# Side-chain swaps in a minibinder against a bacterial acyltransferase

The target was a bacterial acyltransferase, or possibly one domain of it.

Target sequence: MNDTYSEITKLLEELRIKKKEEFNRKVPIGDLLTERHENARKLGFGEGTTCYDNVHIIGDVKIGKHTYIGPNVYIDGTGGLEIGDYCSIGAGVQIYTHNSLMWALTLGKEPYERMPVKIGSGVYICPNTIIAMGVTIGDQCVIGSLSLVTRSIPPRSKAWGSPARVMGTIDDYFSEKLTEPVHE

The site comprised the target's loop from R151 to R156, including P154 and P155, together with G134 to T136, K118, and the stretch from R165 to T169. The binder had 93 residues. All structures and binding effects described here were predicted by computation, and none was measured.

Starting binder sequence: GSDDLKDEIEERLGDDDVKFKDEEEAEEFFKELVEKDEQDILVQAASLLTDSENGKLSKEKQKYMKIWIAILEEKYGAGNEQVKFLKEELAKR

On the binder's helix 3, V43, A46 and S47 rested against the target's P154, and nearby D51 paired with the target's R151. Helix 5 laid F85 across the target's T136 and S152 to P155, flanked by polar side chains. Each mutant was made from the running best and compared with it. Swaps always refer to the binder.

## Helices 3 and 5 and the loop at D51

V43F/D51E/K84Q/K92E was predicted to bind far more weakly, and no reliable complex emerged. V43 had fitted against the target's P154, V166 and T169, where a ring may be too bulky. K92E also replaced a hydrogen-bond donor with an acid. The simultaneous swaps left the cause open.

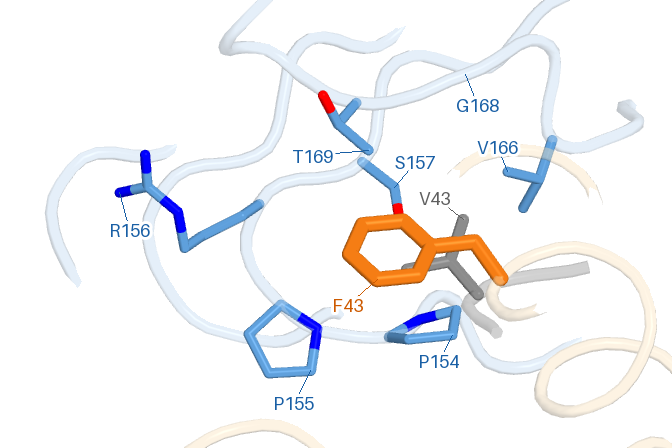
V43F near the target's P154, V166 and T169, with the old side chain gray, the new one orange and target residues blue. The close-ups each come from a single predicted structure, whose polar contacts are dashed; only those that persist from model to model count as bonds in the text.

K92T alone came out behind in the prediction. The lysine had hydrogen-bonded to the target's T136 and the backbone of G134, whereas threonine made no lasting contact, probably for lack of reach. The binder's R93 took over the bond to G134, apparently without making up the loss.

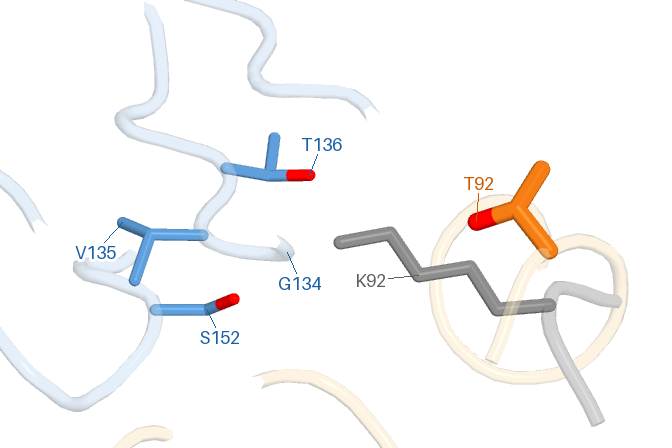
K92T beside the target's G134, T136 and S152.

G14A/Q44L/L48M/D51S was computed to be strongly unfavorable and could not be placed with confidence. G14, Q44 and L48 had only grazed the target. Serine could not keep D51's salt bridge to the target's R151, though that swap was not isolated.

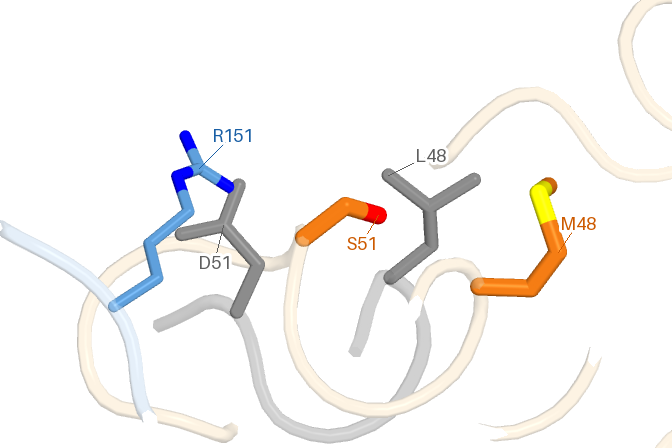
D51S and L48M near the target's R151.

Q44N left predicted binding essentially unchanged and was not kept. Both amides merely brushed the target's V166, suggesting that their length mattered little.

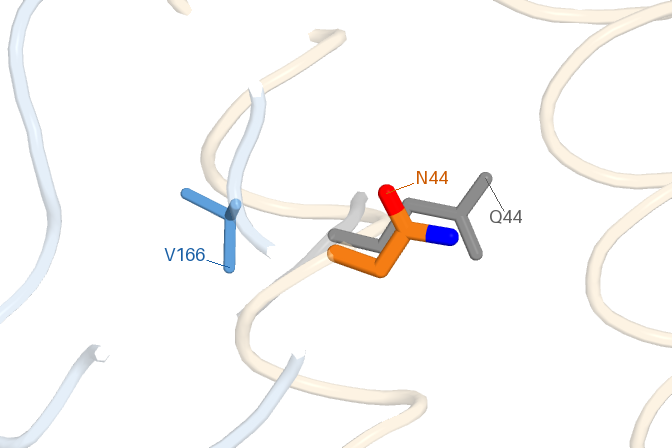
Q44N beside the target's V166.

With G14A/Q39R/D51G/F85M, the modelled interaction became much weaker and the binding position uncertain. The mutant gave up both the acid facing the target's R151 and the ring covering its prolines. Either loss could have contributed.

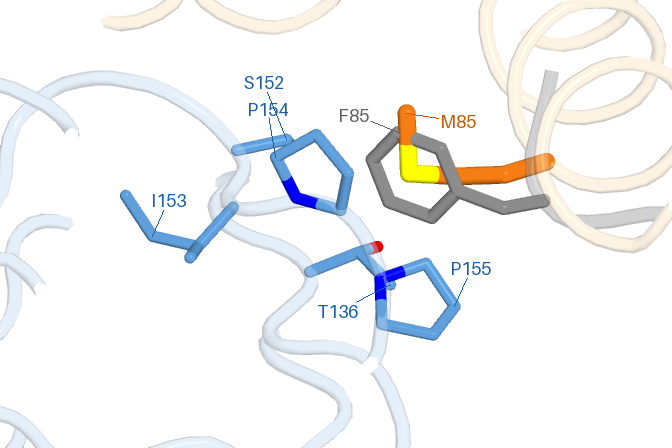
F85M against the target's T136 and S152 to P155.

## The proline patch and its rim

G14W/Q82E/E88Y/K92T was predicted to bind more weakly. W14 gained packing against the target's R151, P163 and R165. However, Y88 traded a salt bridge with the target's K118 for packing, E82 lost the backbone bond to P155, and T92 again lacked the lysine's hydrogen bonds. The binder's E81 also lay near the target's like-charged D139. The added aromatic surface apparently did not offset these changes.

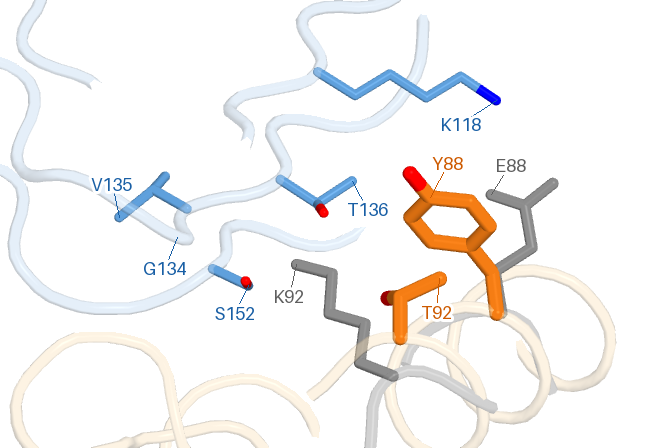
K92T and E88Y near the target's K118, G134 and T136.

E10F/V43A/L48K/E81Y fell far behind in the prediction, with no dependable binding arrangement. It removed the acids paired with the target's R165 and R156, shrank the side chain against P154, and put a positive charge near R151. Their separate costs could not be resolved.

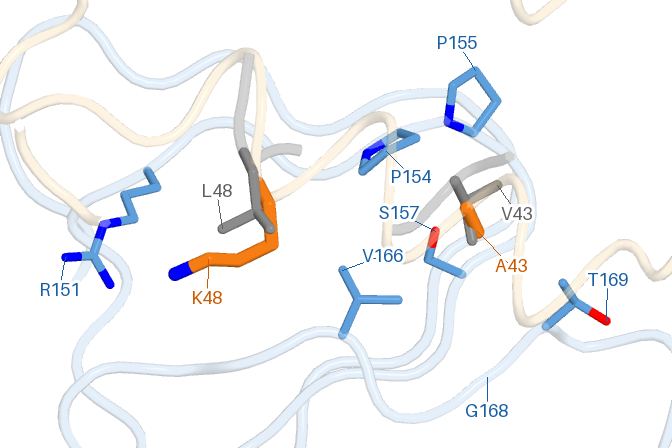
V43A and L48K near the target's R151, P154 and V166.

F85L by itself made predicted binding much weaker, and the complex could no longer be modelled reliably. Phenylalanine had spanned the target's T136, S152, I153, P154 and P155. Aromatic faces stack well on proline rings, and the smaller, branched leucine probably could not cover the same surface. Hydrophobicity alone seemed insufficient.

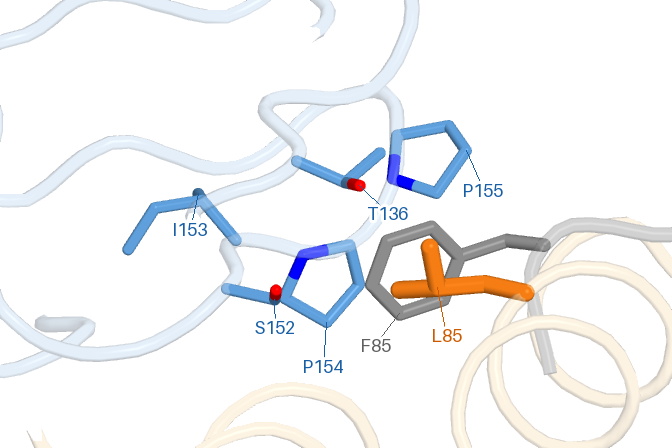
F85L over the target's T136 and S152 to P155.

D40N/L48Q/E89Q/K92S was computed to be highly unfavorable, leaving the binder's placement unresolved. D40 had bonded to the backbone of the target's T169, E89 to T136 and S152, and K92 to G134 and T136. Neutralizing the acids and shortening the lysine may have disrupted these bonds together.

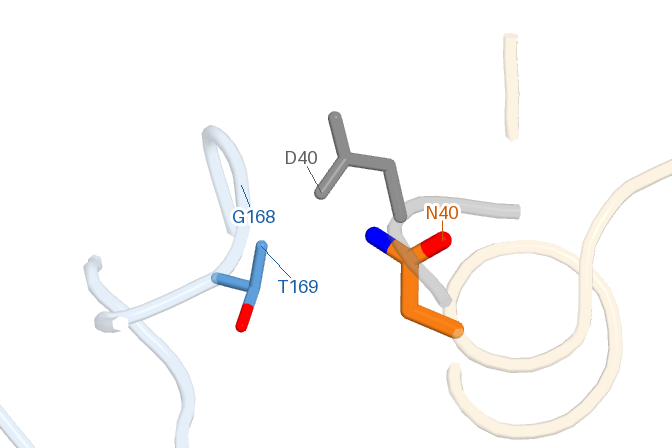
D40N beside the target's G168 and T169.

## Helix 5 and the neighboring face of helix 3

Q82I came out ahead in the prediction and became the running best. Glutamine had packed against the target's P155 and bonded to its backbone, yet isoleucine made no persistent contact. Elsewhere, the binder's S47 bonded to the backbone of the target's S152, and the backbones of G14 and L48 bonded to R151, while D51 lost its salt bridge and A46 its contact with P154. The gain was probably indirect, arising from a resettled interface.

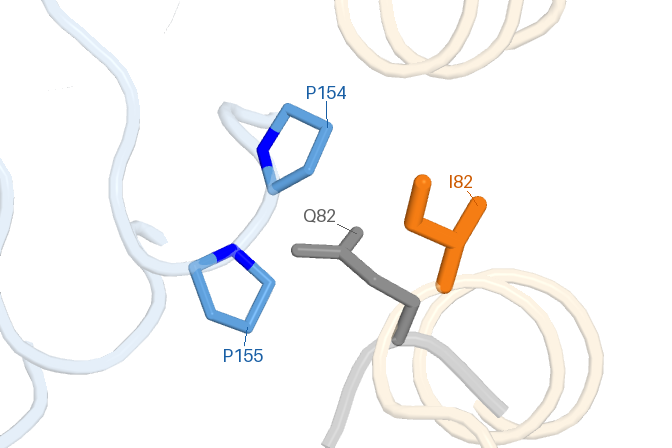
Q82I near the target's P154 and P155.

E38S/S47L/E81S/I82H was predicted to bind more tightly and was carried forward, with the binder sitting in a shifted position. L47 gave up serine's hydrogen bond but offered a larger nonpolar side chain to the target's P154 and V166. S81 hydrogen-bonded to the target's D139, plausibly a better neighbor for a hydroxyl than for an acid. H82 restored packing on P155, while S38 stayed clear of the target. The binder's D51 regained its salt bridge, E10 lost its own, and Q39 settled against the target's R156. No single swap could be credited.

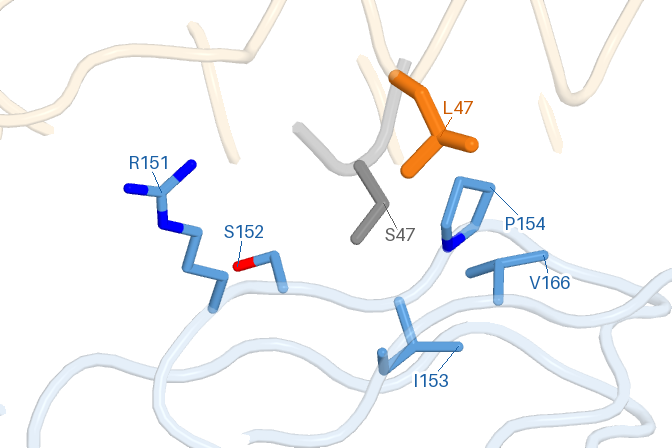
S47L beside the target's S152, P154 and V166.

E89D made the modelled interaction far weaker. Glutamate had hydrogen-bonded to both T136 and S152 of the target, but aspartate, one methylene shorter, reached only S152. The bonds from the binder's S81 to D139 and K92 to S152 also disappeared. Since charge was preserved, reach was the likely requirement.

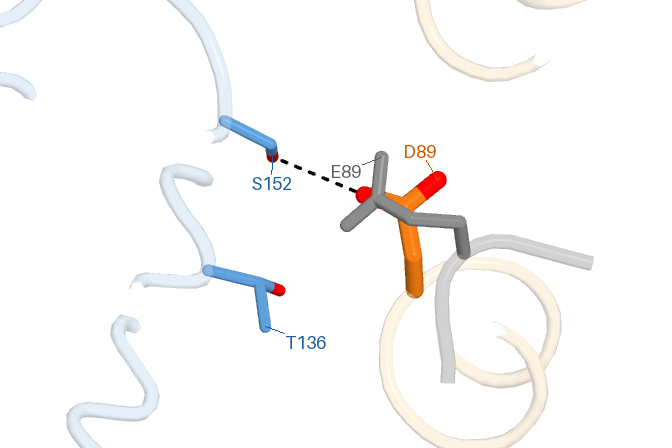
E89D beside the target's T136 and S152.

## Helix 3 and the binder's periphery

D17K/L47V/N54T/S58T was computed to be about neutral and was not adopted. Valine retained leucine's packing against the target's P154 and V166, although the binder's V43 lost contact with P154. The other swaps lay in loops without sustained target contact.

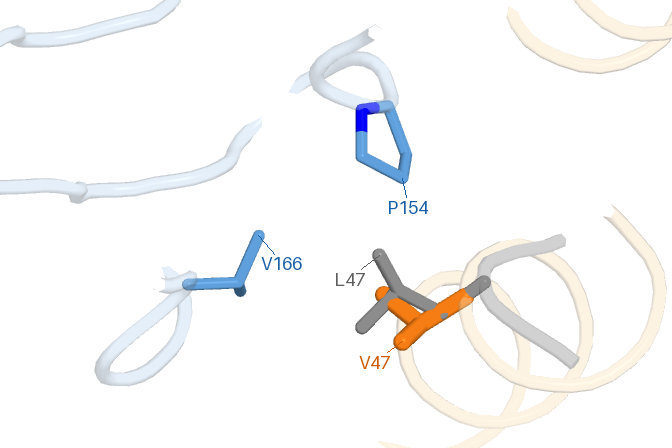
L47V against the target's P154 and V166.

D3E/D40E/Q44A/L48A gave stronger predicted binding and became the running best. E40, like the aspartate before it, only skimmed the target's T169, and the other positions had no regular contact before or after. The binder's D51 gained packing against the target's R151. Alanine and glutamate favor helices and may have steadied the binder, but the contacts did little to explain the gain.

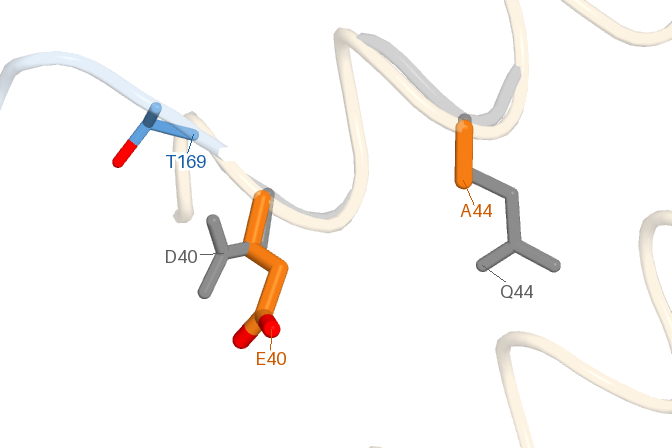
D40E and Q44A near the target's T169.

K21E/V43F/K84D/K92S was predicted to bind much more weakly and yielded no trustworthy complex. It again placed a ring at position 43, by the target's P154, and shortened K92, which had bonded to G134, T136 and S152. It also reversed the charge of K84, by then hydrogen-bonded to the target's H183. Any of these could have mattered.

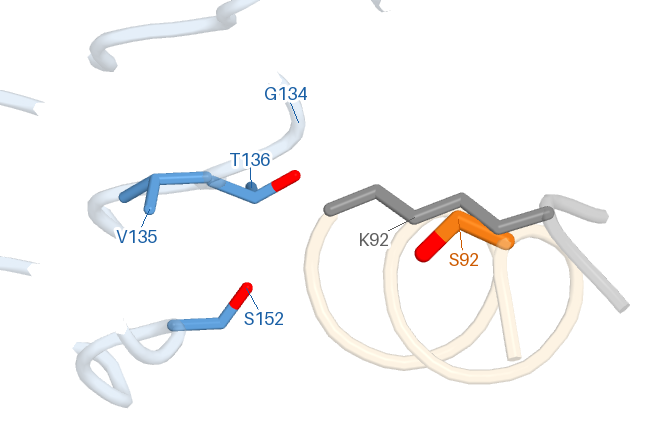
K92S, laid onto the earlier design's pose, near the target's G134, T136 and S152.

D4E/K36A/I41V/L47A was computed to be unfavorable. Only position 47 had been in steady contact, and alanine there scarcely reached the target's P154 and V166. The binder's V43 also moved its packing from P154 to R156. Position 47 probably needed at least valine's bulk in this setting, although the other swaps may have affected the fold.

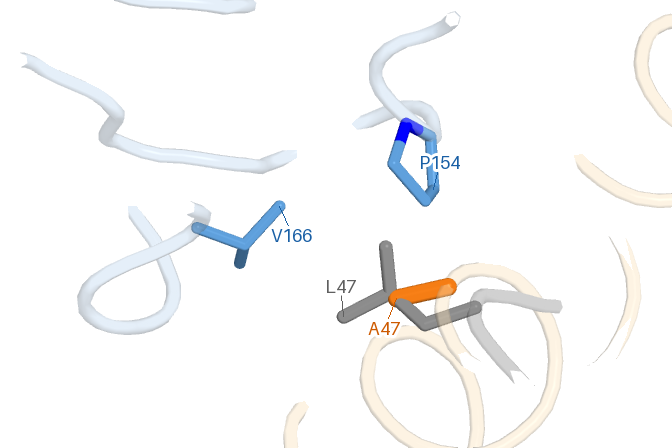
L47A near the target's P154 and V166.

## The overall interface

The best design carried D3E/E38S/D40E/Q44A/S47L/L48A/E81S/Q82H. It came out far ahead of the starting binder in the prediction, and its interface was modelled with confidence.

Final binder sequence: GSEDLKDEIEERLGDDDVKFKDEEEAEEFFKELVEKDSQEILVAAALALTDSENGKLSKEKQKYMKIWIAILEEKYGAGNSHVKFLKEELAKR

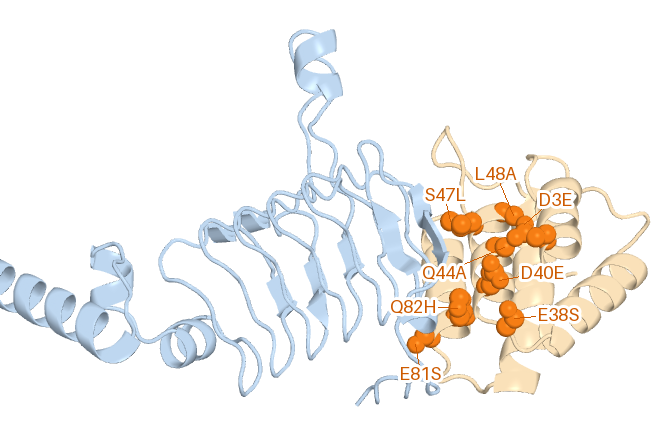
The final complex, with the target pale blue, the binder pale orange and side chains that differ from the start as orange spheres.

The predictions favored a binder that covered the target's P154 and P155 with an aromatic ring at position 85 and reached the G134, T136 and S152 rim with long polar side chains, glutamate at 89 and lysine at 92. Single swaps supported these choices and argued against leucine, aspartate and threonine at the respective positions.

Less directly, they favored medium-sized aliphatic side chains against the target's P154 and V166, with valine at binder position 43 and leucine or valine at 47. Phenylalanine at 43 and alanine at either position appeared only in mutants with weaker predicted binding. The best design also offered D51 to the target's R151, E88 to K118, a small hydroxyl at 81 to D139 and histidine at 82 to P155. These pairings were less firmly established, and the predictions favored them as accompaniments to the central ring and its long polar neighbors.